Variants of an antibody Fv against a phage tail assembly protein

The target is a phage tail assembly protein from Eubacteriales, or possibly one domain of it. Its site combines a largely hydrophobic helical face, bordered by charged side chains, with an adjoining loop and short strands.

Target sequence: MEKEKKVMESVETDIKQEWLKIKLKTPVEYQGIQVESLDMSGMETLTGRDLNAIYDLYANMGGSGIIMQEATLLFAQLIASKVTGFPLELFYAMKAGDSVKLKNRVYRFFFLEG

Starting Fv: VH: EVQLVESGGGLVKPGGSLRLSCAASGFSFGKYNMHWVRQTPEKRLEWVATILPGGQYKYFPDSVKGRFTISRDNAKNSLYLQMNSLRAEDTAVYYCARSDYILDGGFIDGMDVWGQGTTVTVSS VL: DIVMTQTPLSLSVTPGQPASISCKSSQRLVSLFGYNFLNWYLQKPGQSPQLLIYYASNRFSGVPDRFSGSGSGTDFTLKISRVEAEDVGVYYCMQTYNVRYTFGGGTKVEIK

Predicted structure:
Amino acid sequence: MEKEKKVMESVETDIKQEWLKIKLKTPVEYQGIQVESLDMSGMETLTGRDLNAIYDLYANMGGSGIIMQEATLLFAQLIASKVTGFPLELFYAMKAGDSVKLKNRVYRFFFLEG
Amino acid sequence: EVQLVESGGGLVKPGGSLRLSCAASGFSFGKYNMHWVRQTPEKRLEWVATILPGGQYKYFPDSVKGRFTISRDNAKNSLYLQMNSLRAEDTAVYYCARSDYILDGGFIDGMDVWGQGTTVTVSS
Amino acid sequence: DIVMTQTPLSLSVTPGQPASISCKSSQRLVSLFGYNFLNWYLQKPGQSPQLLIYYASNRFSGVPDRFSGSGSGTDFTLKISRVEAEDVGVYYCMQTYNVRYTFGGGTKVEIK
Repeated sequence: MEKEKKVMESVETDIKQEWLKIKLKTPVEYQGIQVESLDMSGMETLTGRDLNAIYDLYANMGGSGIIMQEATLLFAQLIASKVTGFPLELFYAMKAGDSVKLKNRVYRFFFLEG
Repeated sequence: EVQLVESGGGLVKPGGSLRLSCAASGFSFGKYNMHWVRQTPEKRLEWVATILPGGQYKYFPDSVKGRFTISRDNAKNSLYLQMNSLRAEDTAVYYCARSDYILDGGFIDGMDVWGQGTTVTVSS
Repeated sequence: DIVMTQTPLSLSVTPGQPASISCKSSQRLVSLFGYNFLNWYLQKPGQSPQLLIYYASNRFSGVPDRFSGSGSGTDFTLKISRVEAEDVGVYYCMQTYNVRYTFGGGTKVEIK
């Protein structure tokens, strides 16, 4: 009973860890940085101060809240930069499909599962 | 107060090993890029290693690649540099430093907080 | 690797007078979005380096407005409009254009 429960909890943790790691269909090379996956697990440790800083940047970059898709992608890219440590320009270099994948994972984490 | 404190420096013979530590306090260590930068006796600054928040991305110049390893323990707010096969040219003051591209609502670039340094001397 | 060349190697400045330091890179440091990936650091005597300027021209928090950075591409300048005693030290430029960060050789600023 406890052994089976521990195994089930370990499997659920592994699935969650894989969900927070985004494998890119097209690896990105930017300024000598070669990236094949994004580790988004740092989203679990973001604070309100971190979000305030990101929200201020989002607003300063023309994020009025009216152009939803652009604003949503930019927000996800700012979150990714904060939690992965990669510069924002790396995320601008990602292919569109991978960029949408990133946007959807961030959106799900902050807006659907909360 | 944001602070970085290095330790583990000392005198070592060529071919030897040392492990440097950097203790962080006053900030969310796990969210920062962390770096080792050394200053030679000639006062030149040389970047030595970088590790990103997740710990899986690590970068080194060719001069130390294969000899040095960088690691972090985010639970202990600690950064480490394992130095193997040390050479006389590795003699320097070793600083740890942090960086982030997003700080206080603005885009920033660069190493905004440095430790006070720890001295490594490689000599026969 | 990107080579960073600073001039002059040293400056001796009368208090209250301006100072100017040049940093040249062996290749362009500008991104597609117009950012120049160039930092300036000051190392005061007996201290570790401190960040002064990032993206070539942005003052880091707490840096006095007598410090200004300019330049683009390969040619960069740090200016101190009125040098004070606390500005004594060695100034370094550093490129962050790629992950293989490199520093200039340093410029020592002294008060005469």

The structures here are modeled, and every effect on binding is a prediction drawn from them rather than a measurement. Numbering is sequential along each chain. Antibody residues are marked heavy or light, and unmarked residues belong to the target. Each mutant is compared with its parent, the best design up to that point.

The first mutant, heavy K31Y + Y101V + I102H, scores below the starting design. In the parent, heavy Lys31 forms a salt bridge with Asp50, heavy Tyr101 lies across Gly85, Phe86 and Pro87, and heavy Ile102 rests against Leu57, Leu78 and Lys82. The mutant cannot be placed reliably, but losing a charge and a ring while making a hydrophobic contact polar could all contribute.

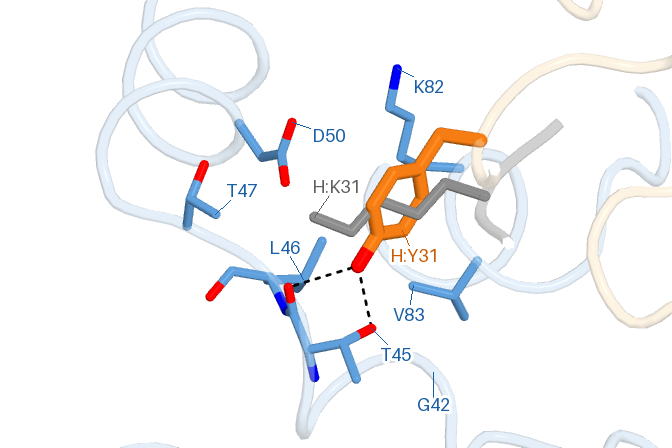
Heavy K31Y near Thr45 and Asp50, with the old side chain gray, the new one orange and target residues blue. Throughout, dashed lines are the polar contacts of just the one model drawn; the text counts only contacts that most of the models share.

Heavy Y101L + F107I is predicted to destabilize the complex. It removes the ring over the Gly85 loop and that of heavy Phe107, which meets Leu57, Met61, Leu78 and Leu88. The new pose is uncertain. Both replacements are hydrophobic, so the problem may be shape or reach.

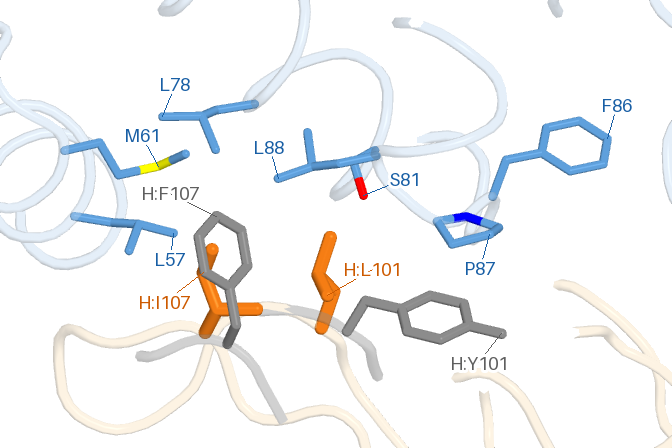
Heavy F107I + Y101L with Leu57, Met61, Phe86 and Pro87.

Heavy Y59F + light S31G + light F33L comes out far ahead in the prediction and becomes the parent. Heavy Phe59 keeps the tyrosine's contact with Ile33. Light Gly31 gives up the serine's hydrogen bond to Glu89, but light Leu33 makes one through its backbone, retains the packing against Glu89 and Tyr92, and adds Leu88. Smaller side chains may let CDR-L1 settle more closely, though no single mutation can be credited.

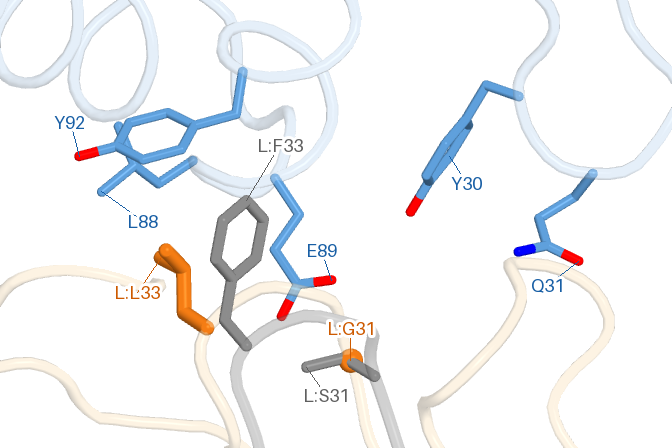
Light F33L + S31G beside Leu88, Glu89 and Tyr92.

Heavy N33L + heavy Y101I + light G31N scores far below this new parent. Heavy Asn33 hydrogen-bonds to the Gly85 backbone, which a leucine side chain cannot do, and the same loop loses its tyrosine cover. Light Asn31 adds bulk where glycine just grazes Glu89. Without a dependable pose, these remain likely causes only.

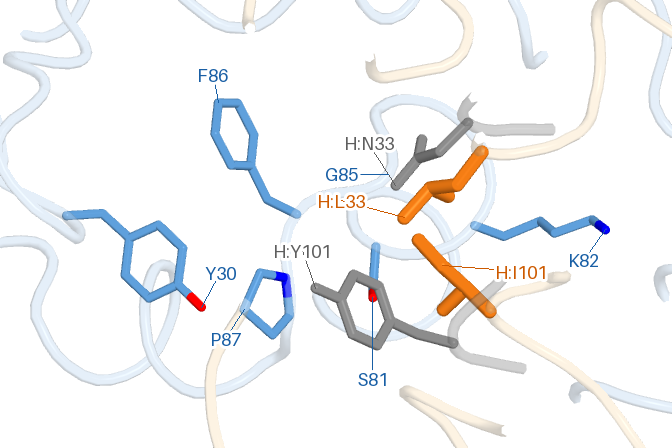
Heavy Y101I + N33L around Gly85, Phe86 and Pro87.

With heavy N33H + D100W + I102D, the prediction is strong destabilization. No trustworthy pose emerges, but the mutations change Gly85's hydrogen-bond partner and remove heavy Asp100's salt bridge to Lys82. They also put a carboxylate where isoleucine sits among Ile54, Leu57 and Leu78, probably a costly place to bury charge.

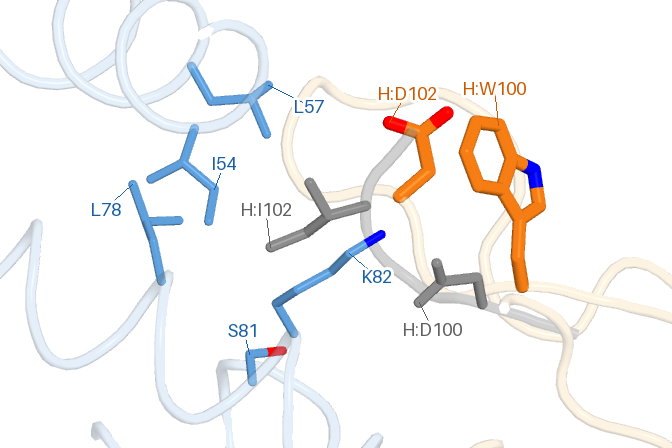
Heavy I102D + D100W with Ile54, Leu57, Leu78 and Lys82.

Heavy P53H + heavy G105M + light G31E falls far behind in the prediction. Heavy Pro53 fits against Thr84 and Gly85, heavy Gly105 skims the helix from Ala53 to Asn60, and light Gly31 lies near Glu89. The mutant's placement is unresolved; I suspect crowding, or repulsion between the new glutamate and Glu89.

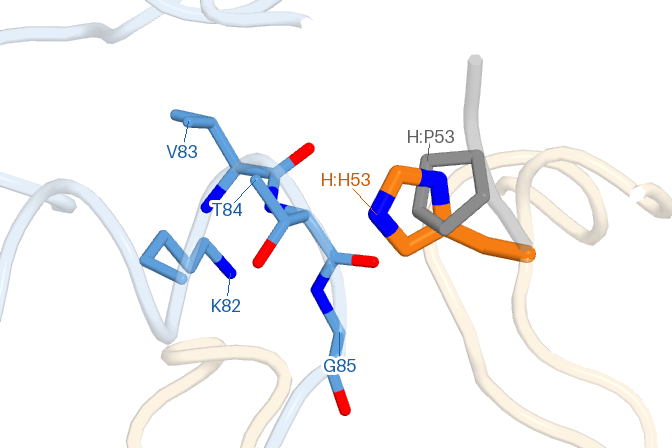
Heavy P53H next to Thr84 and Gly85.

Heavy G105M + light L33H scores below the parent. The methionine finds no lasting partner. Light His33 trades the leucine's contacts with Leu88 and Glu89 for hydrogen bonds to Tyr92 and the Met61 backbone. The Fv shifts, gaining contacts around Tyr30 and Ile33 while heavy Ile102 leaves Leu78 and heavy Phe107 leaves Met61. The new contacts apparently do not repay those lost.

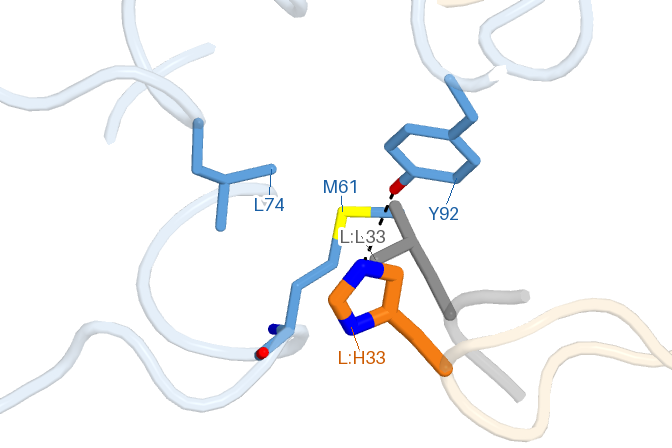
Light L33H with Met61, Leu74 and Tyr92, the parent superimposed on the new pose.

Heavy Y57S + heavy D104W + light N98H is predicted to destabilize the complex severely. Heavy Tyr57 touches Val35 and Phe86 and hydrogen-bonds to the Ser37 backbone, a span serine is unlikely to cover. Heavy Asp104 only brushes Arg49 and Ala53, and light Asn98 contacts Gln31. The tyrosine is my main suspect, but there is no reliable mutant structure to check.

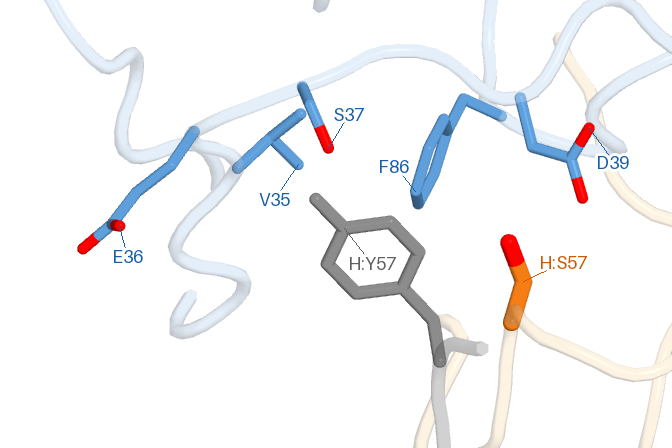
Heavy Y57S near Val35, Ser37 and Phe86.

Heavy G54D + G105N + G106N scores about level with the parent and is not kept. Heavy Asn105 packs against Ala53 and Asp56 more fully than glycine, while heavy Asn106 still only grazes Leu57. Light Val99 gains a backbone hydrogen bond with Gln31. However, heavy Asp54 brings a like charge close to Asp39, and heavy Gln56 loses a hydrogen bond to Ser37, so gains and losses may cancel.

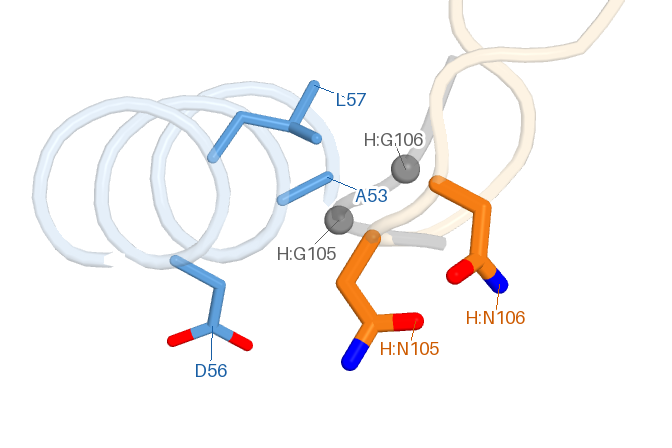
Heavy G105N + G106N along Ala53, Asp56 and Leu57.

Heavy G106S + F107L is predicted to stabilize the complex, and both mutations carry forward. Heavy Leu107 keeps Leu57, Met61 and Leu88 but no longer reaches Leu78, and heavy Ser106 touches Leu57 as lightly as glycine does. Light Val99 gains contacts with Gln31 and Gly32, but it does so in the previous mutant too, and several other contacts disappear. The contacts do not clearly explain this gain.

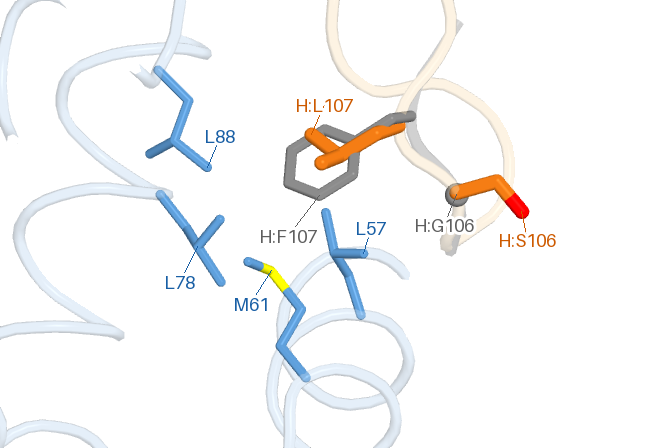
Heavy F107L + G106S with Leu57, Met61, Leu78 and Leu88.

Heavy G54S + heavy F59Y + light Y97F scores above that parent and replaces it. Heavy Ser54 just reaches Asp39, the restored heavy Tyr59 exchanges packing on Ile33 for glancing contacts, and light Phe97 stays against Gln31. Any benefit may be indirect: heavy Gln56 now packs against Asp39, heavy Ile102 against Lys82, and light Asn98 hydrogen-bonds to the Gln31 backbone.

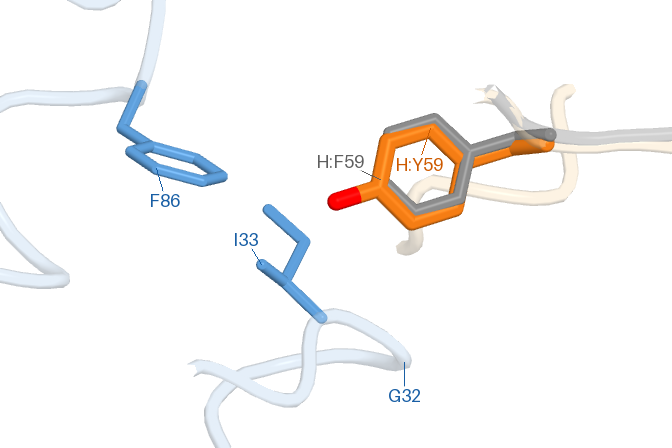
Heavy F59Y beside Gly32, Ile33 and Phe86.

For heavy L52T + L107G, the result is far behind the parent in the prediction. Heavy Leu52 covers Gly85 and Phe86, and heavy Leu107 fills the patch formed by Leu57, Met61 and Leu88. Threonine is shorter and more polar, and glycine has no side chain. The pose is uncertain, but both sites probably lose hydrophobic burial.

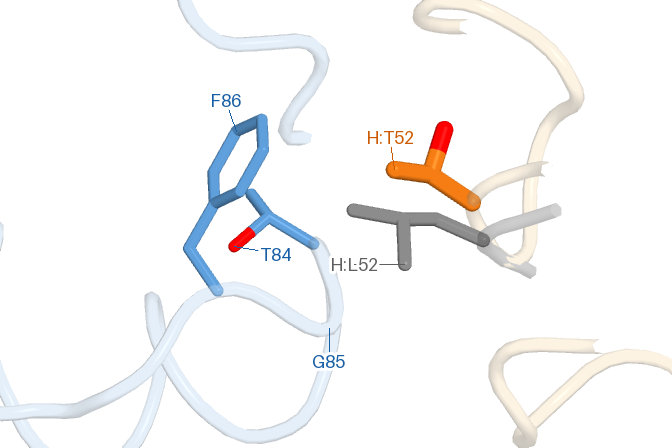
Heavy L52T near Thr84, Gly85 and Phe86.

Heavy Y57F + light N98Y + light V99N scores far below the parent. It removes the groups that hydrogen-bond to the backbones of Ser37 and Gln31, and puts a polar amide where light Val99 lies against Gly32 and Ile33. Any of these could matter, and the mutant has no convincing pose to help separate them.

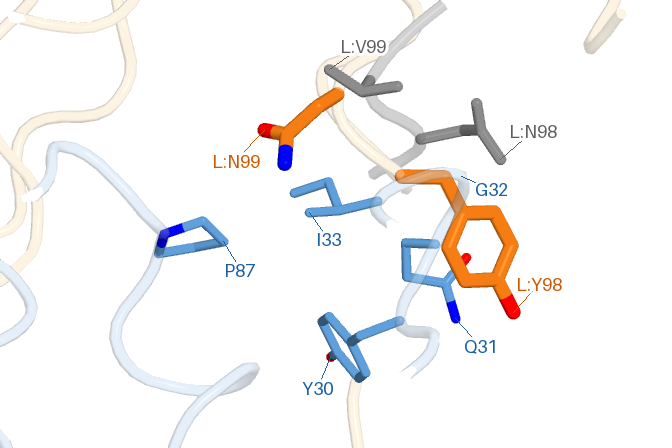
Light N98Y + V99N with Gln31, Gly32 and Ile33, the mutant superimposed on the parent's pose.

Heavy S54G + G105H + L107F comes out behind in the prediction. Heavy His105 packs along the helix and hydrogen-bonds to Asp56, and heavy Phe107 regains Leu78. Meanwhile heavy Ile102 loses Leu78, and both heavy Gly54 and heavy Gln56 are out of contact with Asp39. Extra contact at the mutated positions seems to come at their neighbors' expense.

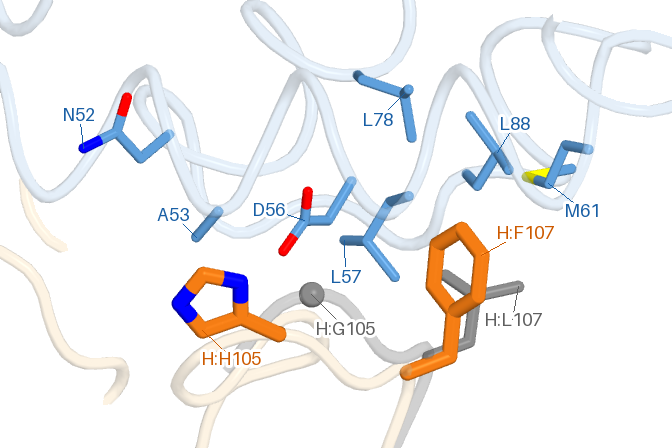
Heavy L107F + G105H with Asp56, Leu57, Met61 and Leu78.

Heavy L52I + heavy Q56R + light L32N is predicted to destabilize the complex. Heavy Ile52 keeps Phe86 but loses Gly85. Heavy Arg56, despite its complementary charge, gives up Asp39 and merely brushes Ser37. Light Asn32 still touches Glu89, without the leucine's backbone hydrogen bond or its packing against Tyr30. Hydrogen bonds from heavy Tyr57 and light Asn98 also go, suggesting a general loosening.

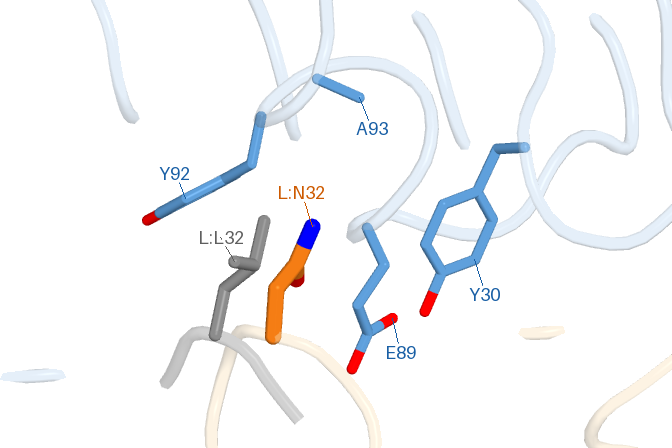
Light L32N near Tyr30, Glu89 and Tyr92.

Heavy N33Q + heavy D104Y + light V99Y scores below the parent. Heavy Gln33, one methylene longer, touches Gly85 but misses its backbone hydrogen bond. Heavy position 104 has no stable contact before or after. Light Tyr99 keeps Gln31 and Ile33 but loses Gly32, and light Asn98 loses its hydrogen bond. The missing polar contacts plausibly account for the drop.

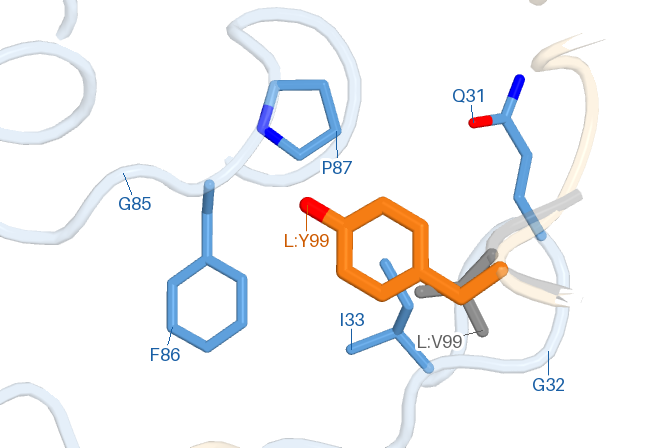
Light V99Y with Gln31, Gly32 and Ile33.

Heavy Y59E + light F97T + light V99N comes out far behind in the prediction. In the parent, these residues present two rings and a valine to the turn from Gln31 to Ile33. Charged or polar replacements probably cover it poorly, although the mutant's position is too uncertain to confirm this.

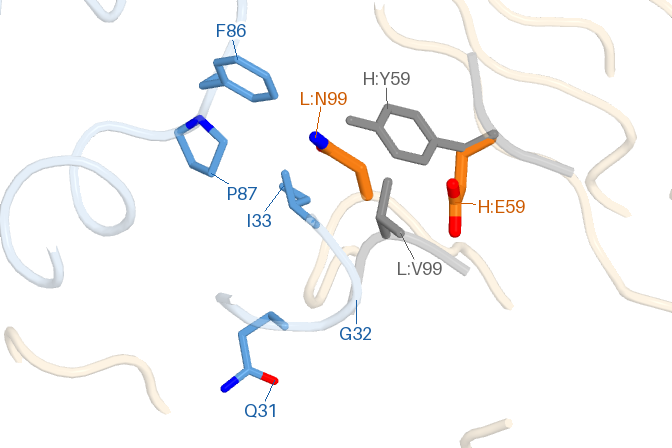
Light V99N + heavy Y59E near Gln31, Ile33 and Phe86, the mutant superimposed on the parent's pose.

The best design of the series is therefore the heavy G54S + heavy F59Y + light Y97F mutant. It scores far above the start and has a confidently predicted interface. With heavy Tyr59 restored, its net mutations are heavy G54S + G106S + F107L and light S31G + F33L + Y97F.

Final Fv: VH: EVQLVESGGGLVKPGGSLRLSCAASGFSFGKYNMHWVRQTPEKRLEWVATILPSGQYKYFPDSVKGRFTISRDNAKNSLYLQMNSLRAEDTAVYYCARSDYILDGSLIDGMDVWGQGTTVTVSS VL: DIVMTQTPLSLSVTPGQPASISCKSSQRLVGLLGYNFLNWYLQKPGQSPQLLIYYASNRFSGVPDRFSGSGSGTDFTLKISRVEAEDVGVYYCMQTFNVRYTFGGGTKVEIK

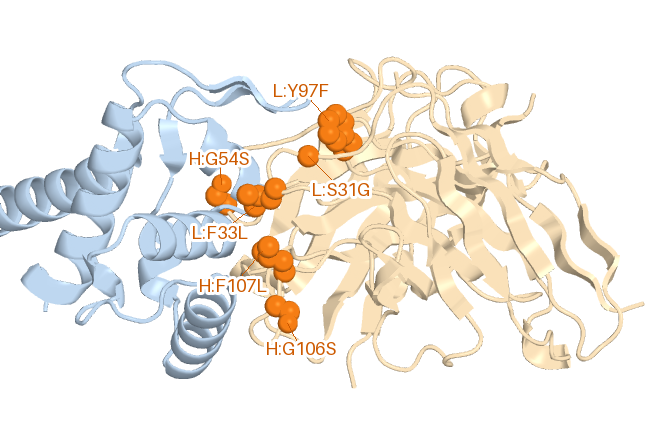
The whole final complex, with the target pale blue, the Fv pale orange and side chains that differ from the start as orange spheres.

For this target, the predictions favor enclosing the Gly85 loop with heavy Leu52, heavy Pro53 and an aromatic heavy Tyr101, while the short amide of heavy Asn33 bonds to its backbone. The helical face suits aliphatic side chains at heavy 102 and 107, flanked by salt bridges from heavy Lys31 to Asp50 and heavy Asp100 to Lys82. Along the strands, heavy Gln56 and heavy Tyr57 supply hydrogen bonds to Asp39 and Ser37.

On the light chain, the predictions favor glycine at 31 followed by two leucines whose backbones engage Glu89, with a ring at 97, asparagine at 98 and valine at 99 against the Gln31 turn. They disfavor stripping hydrophobic contacts or making them polar, and show no benefit from added bulk at heavy 104 or 105, or from acids near Asp39 or Glu89. Since every mutant combines mutations, each preference at a single position remains an inference.